# Editing a minibinder against an Orenia PrcB-like protein

The target was the protease stability complex PrcB-like protein from Orenia.

Target sequence: MKSKITLMLLLFLLLTGCNQNLLQEGELLYKNTEDLKGEWQESNYPEDSRFVLIDDKNLDQFQEELRGVKGLRLDDQLAIYITLGERPSGGYGIQIKQVRKKDNKLLVVVKAVGPEPTDVVTQIITYPYDIVKLPLEELGKIKKVIFISEKGNKLREKNL

Starting binder: QVRRDPDNPDAERYSGVRLSPEQAEELAREARELGFDDPDLEDFLQSGPSEEELRAFERLRDLKRAAQ

All structures and binding effects here were predicted, not measured, and experiments might show otherwise.

## 1. V17D/Q23N/L54M/E58D

Binder V17, Q23, L54 and E58 lay against target T126, I125, I124 and T122, respectively. The calculation disfavored this candidate and could not place it reliably. Putting charge at position 17 and shortening two other side chains may have cost nonpolar contact.

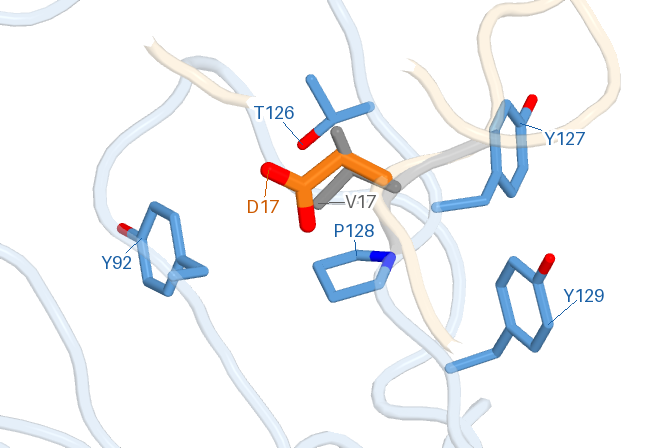
V17D near target T126, Y127 and P128, with the old side chain gray, the new one orange and target residues blue. Dashes in these pictures mark polar contacts in a single prediction; the text follows the consensus of the predictions, so the two can differ.

## 2. D10L/E12Y/S15W/R18W

Binder D10 sat near the like-charged target E138. On the binder's strand, E12 formed a salt bridge with target K133, S15 grazed target Y129 and D130, and R18 rested on target E65, Y127 and Y129. The modelled interaction got weaker. No dependable pose emerged, perhaps because the new aromatics crowded the strand.

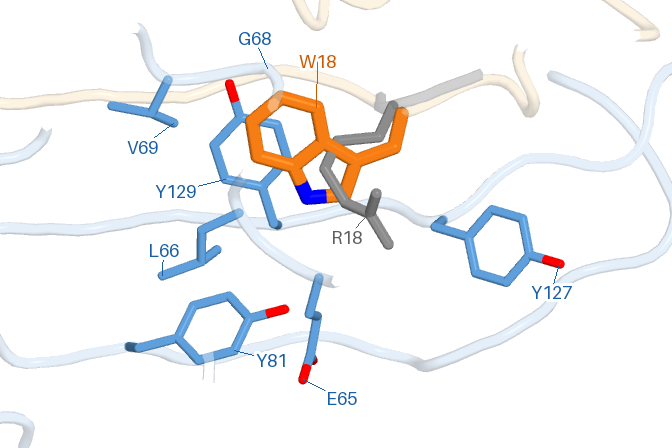
R18W beside target E65, Y127 and Y129.

## 3. S15L/V17M/L19I/R61I

Binder V17 and L19 touched target T126 and I124, while binder S15 made marginal contact and R61 nothing steady. This candidate was expected to be a weaker binder. Its placement was uncertain, leaving the cause unexplained.

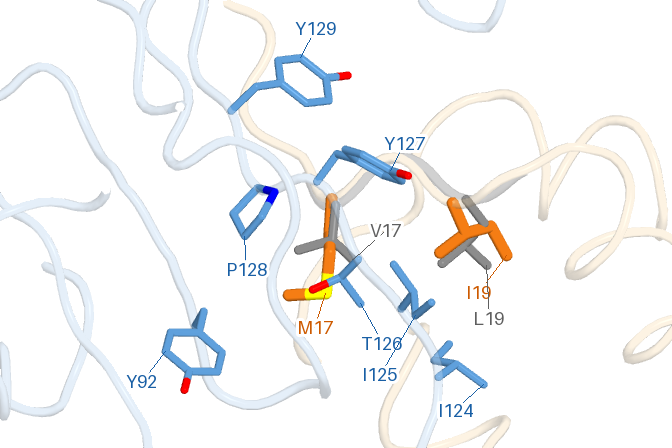
V17M/L19I near target I124, I125 and T126.

## 4. D5T/L54Q

Binder D5 skimmed target Y30 through T33, and binder L54 leaned on target I124. The pair was disfavored by the calculation. The pose was unresolved, but polar glutamine plausibly suited the target's isoleucine less than leucine had.

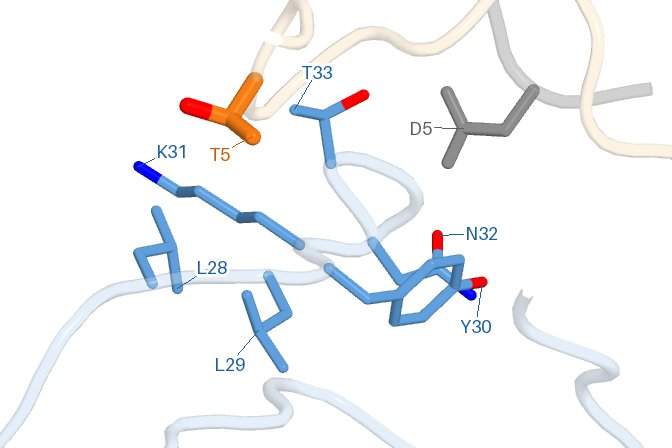
D5T laid onto the parent's pose, near target Y30, K31, N32 and T33.

## 5. E12M/G16I/S47N/E51Q

Binder E12 and G16 paired backbones with target K133 and Y129. Binder S47 brushed target G68 and Y129, and binder E51 touched target G90 and hydrogen-bonded to the G91 backbone. A weaker binder was predicted, with no trustworthy pose. Losing the salt bridge to target K133 or adding bulk at position 16 could have contributed.

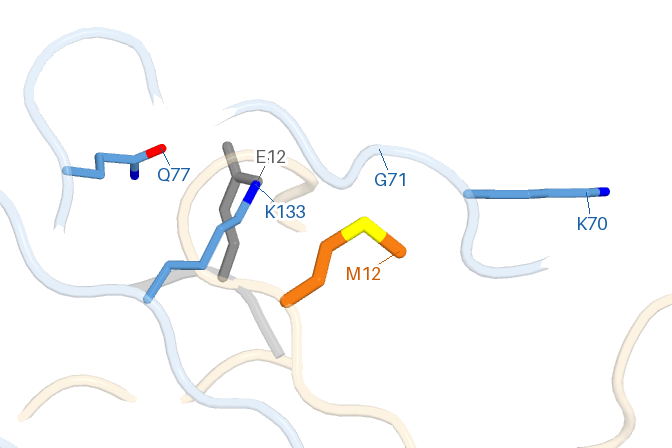
E12M near target Q77 and K133.

## 6. E12S/R18H/R55K/E58W

Binder E12 engaged target K133, R18 met target E65, Y127 and Y129, R55 grazed target G91 and V121, and E58 touched target T122. The modelled interaction was essentially unchanged, and the parent sequence stayed.

Binder W58 added target I124, H18 exchanged target E65 for L66, and K55 brushed target T122. Binder Q23 and L27 also reached target I124, and binder D43 bridged to target K70, but binder S12 and N8 lost contacts. Gains and losses may have cancelled.

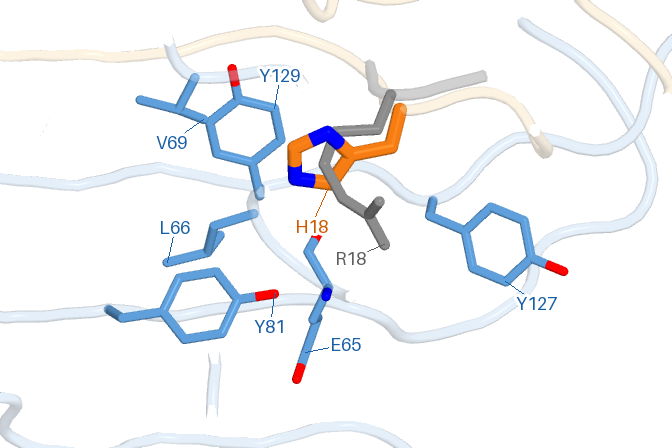
R18H among target E65, L66, Y127 and Y129.

## 7. V2F/A11R

Binder V2 scarcely reached target K70, and binder A11 rested on target Y30. The modelled interaction got much stronger, and this candidate became the parent sequence.

Binder R11 lay against target Y30 and L134, hydrogen-bonded to the L29 backbone and formed a salt bridge with E138. Binder D10 no longer sat near that glutamate, and binder D7 gained target T33. Since F2 made no steady contact, arginine's long stem and charged tip were the likelier cause, though neither edit was tested alone.

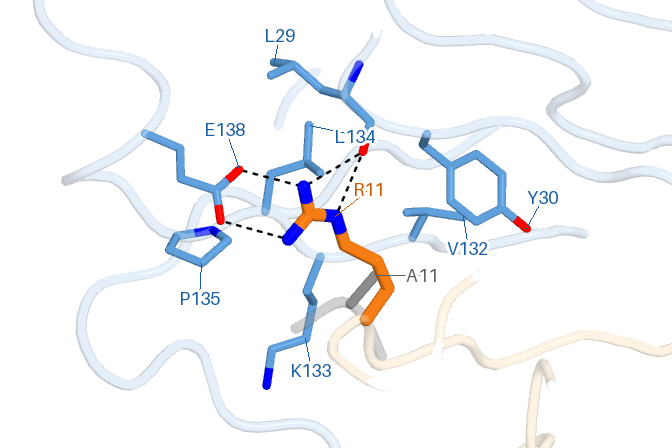
A11R beside target L29, Y30, L134 and E138.

## 8. Y14W/L19W

Binder Y14 nestled against target V69, G71, L72 and I131, hydrogen-bonding to the G71 backbone, while binder L19 only skimmed target I124 through Y127. The calculation disfavored the change. W14 added target K133 and shifted that bond to the K70 backbone, and W19 met target I124. The extra contacts did not explain the decline.

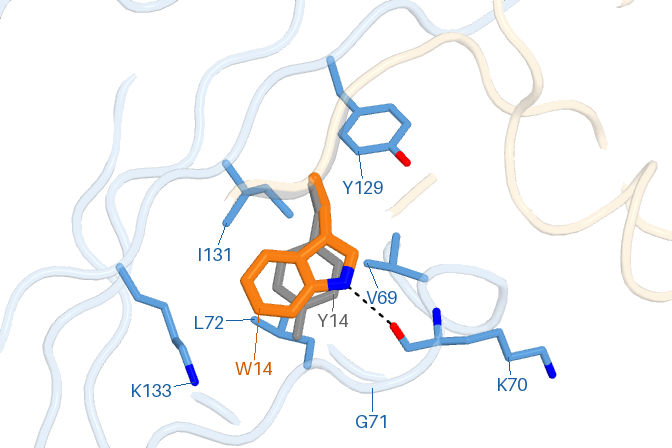
Y14W among target V69, G71, L72 and I131.

## 9. R11A/L19A/G48K/E51S

Binder R11 held target L29, Y30, L134 and E138, and binder E51 met target G90 and G91. Binder L19 made glancing contact and G48 nothing steady. This candidate was expected to be a far weaker binder. It could not be placed with confidence, and losing the arginine probably contributed.

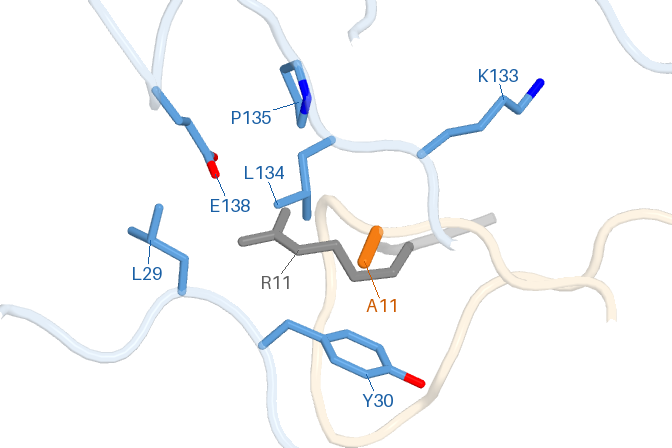
R11A near target Y30, L134 and E138.

## 10. R13Q/S20D/Q23F/S47L

Binder R13 formed salt bridges with target E34 and D130. Binder S20 grazed target Y127, Q23 touched target I125, and the S47 backbone bonded to target Y129. The modelled interaction weakened.

Q13 and D20 hydrogen-bonded to target D130 and Y127, respectively, F23 met target I124, and L47 met target G68 and V69. These contacts apparently did not offset the lost salt bridges.

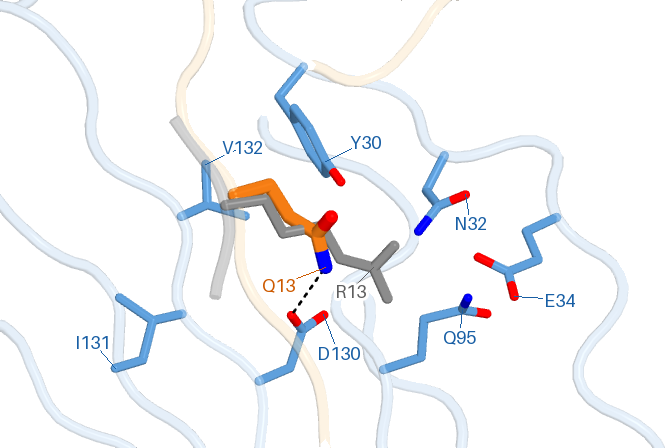
R13Q near target E34, D130 and V132.

## 11. Y14R/D43N

Binder Y14 covered target V69, G71, L72 and I131, and binder D43 touched target K70. The calculation disfavored this candidate. R14 kept target V69 and backbone pairing with I131, and bonded to Y129, while N43 lost steady contact. Uncovering much of the nonpolar patch was a likely cost.

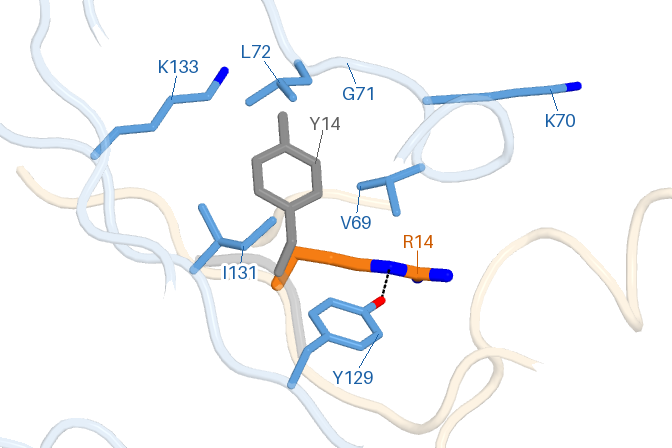
Y14R beside target V69, L72, Y129 and I131.

## 12. S47G/E51D

The binder's S47 backbone bonded to target Y129, and binder E51 lay on target G90 and G91. This pair was favored by the calculation and carried forward. G47 added a backbone hydrogen bond with target G68, perhaps allowed by glycine's flexibility, while the shorter D51 kept the bond to target G91. Either edit could have helped.

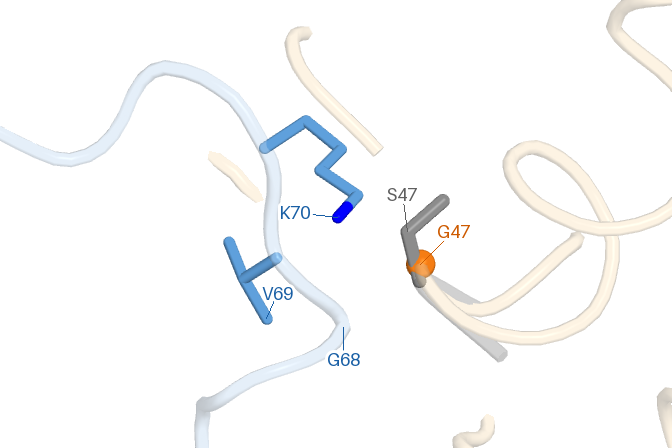
S47G near target G68, V69 and K70.

## 13. R11D/E58H

Binder R11 engaged target L29, Y30, L134 and E138, and binder E58 touched target T122. The modelled interaction became much weaker. H58 added target I124, but D11 held nothing steadily, and binder D7 and N8 also lost contacts. An acid near target E138 probably replaced attraction with repulsion.

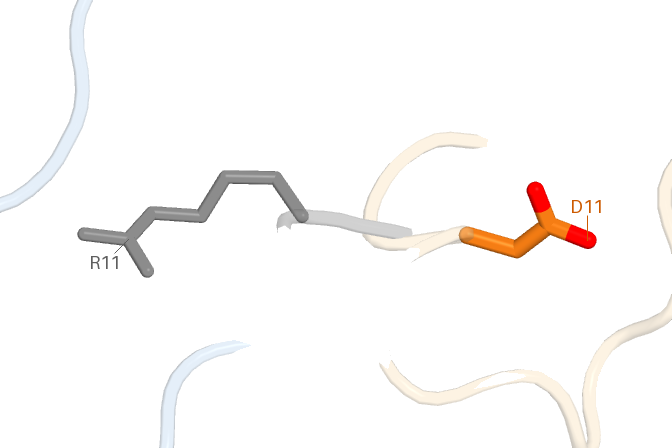
R11D with the old binder laid onto the new pose, and no target residue near enough to draw.

## 14. N8S/R18K/D51K/L54I

Binder N8 contacted target Y30 and K31, R18 held target E65, Y127 and Y129, D51 met target G90 and G91, and L54 touched target T122. A much weaker binder was expected, and no reliable pose was found. The charge reversal was one suspect, since lysine's side chain cannot accept hydrogen bonds as aspartate's does.

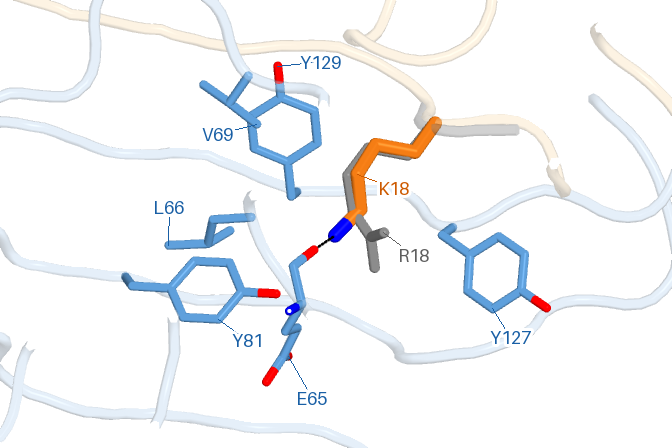
R18K beside target E65, Y127 and Y129.

## 15. R11M/G16N/Q23V/G47V

Binder R11 spanned target L29, Y30, L134 and E138. Binder G16 and G47 paired backbones with target Y129 and G68, and Q23 grazed target I124 and I125. The calculation strongly disfavored this candidate.

M11 made no steady contact, suggesting that length without charge was insufficient. N16 leaned on target Y129, V23 remained marginal, and V47 touched target G68 and V69 but lost the G68 bond. Binder R13 also lost its bridge to target E34.

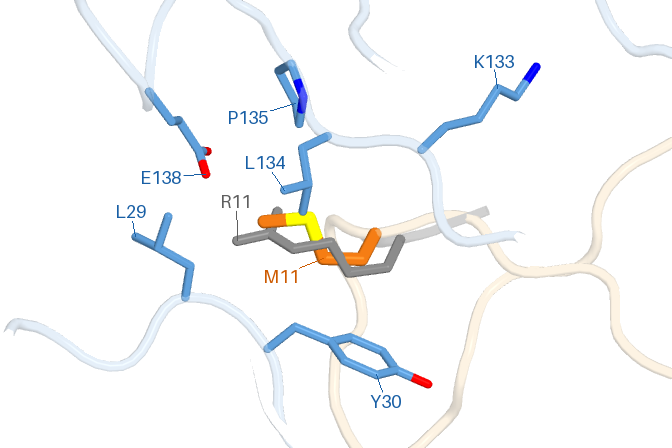
R11M near target Y30, L134 and E138.

## 16. Y14D/S15T/Q46N/E58F

Binder Y14 covered target V69, G71, L72 and I131. Binder S15 touched target D130, Q46 brushed target G68, and E58 met target T122. The modelled interaction got stronger, making this the parent sequence.

D14 hydrogen-bonded to target Y129 and T15 to its backbone, F58 covered target T122 and I124, and N46 stayed marginal. Binder Q1 and G47 lost hydrogen bonds, but binder F2 now lay on target V69, G71 and L72. That replacement ring may explain why losing tyrosine was tolerated here, unlike in candidate 11, though no edit was isolated.

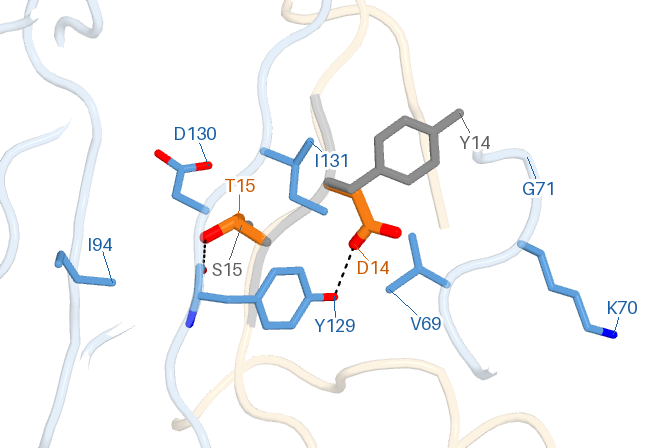
Y14D/S15T beside target V69, Y129, D130 and I131.

## 17. R18Y/L19F/D43W/D51R

Binder R18 and D43 formed salt bridges with target E65 and K70, L19 touched target I124, and D51 bonded to target G91. This candidate was expected to be a far weaker binder.

Y18 gained a hydrogen bond to target Y81, F19 added target T126, and R51 reached target L36, K37 and V113, while W43 held nothing steadily. Losing both salt bridges plausibly outweighed these additions.

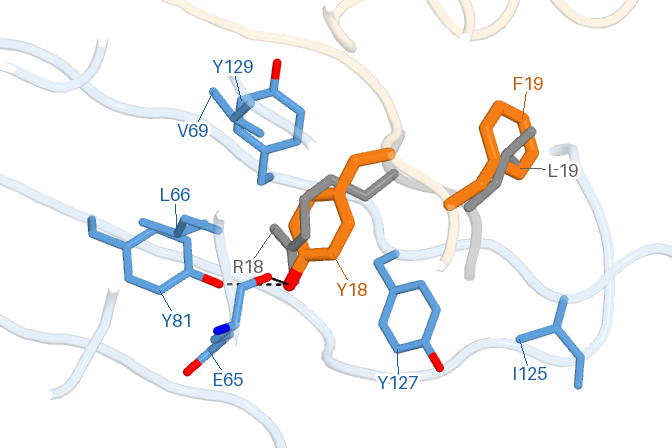
R18Y/L19F near target E65, Y81, Y127 and Y129.

## What the predictions favored

Candidate 16 was the best overall and was expected to be a much stronger binder than the start. It carried V2F/A11R/Y14D/S15T/Q46N/S47G/E51D/E58F.

Final binder: QFRRDPDNPDRERDTGVRLSPEQAEELAREARELGFDDPDLEDFLNGGPSDEELRAFFRLRDLKRAAQ

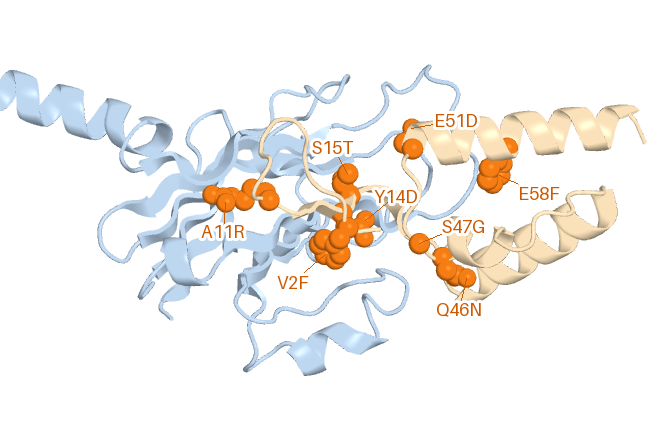
The final complex, with the target pale blue, the binder pale orange and side chains changed from the start as orange spheres.

The confidently modelled final interface centered on binder residues 12 to 18, a strand paired with the backbone of target Y127 to K133. Around it, the predictions favored complementary charges: binder R11 with target E138, E12 with target K133, R13 with target E34 and D130, R18 with target E65, and D43 with target K70. Arginine at position 11 had the best support, as every candidate that replaced it was strongly disfavored, albeit alongside other edits.

The predictions also favored an aromatic ring over target V69, G71 and L72, supplied by binder Y14 or F2, and nonpolar cover for target T122 and I124 from binder L19, L27, L54 and F58. An acid at binder position 51, beside the target G91 backbone, remained in every favored candidate. The calculation generally disfavored combinations that removed the key arginines, left the nonpolar patch uncovered or traded salt bridges for bulk.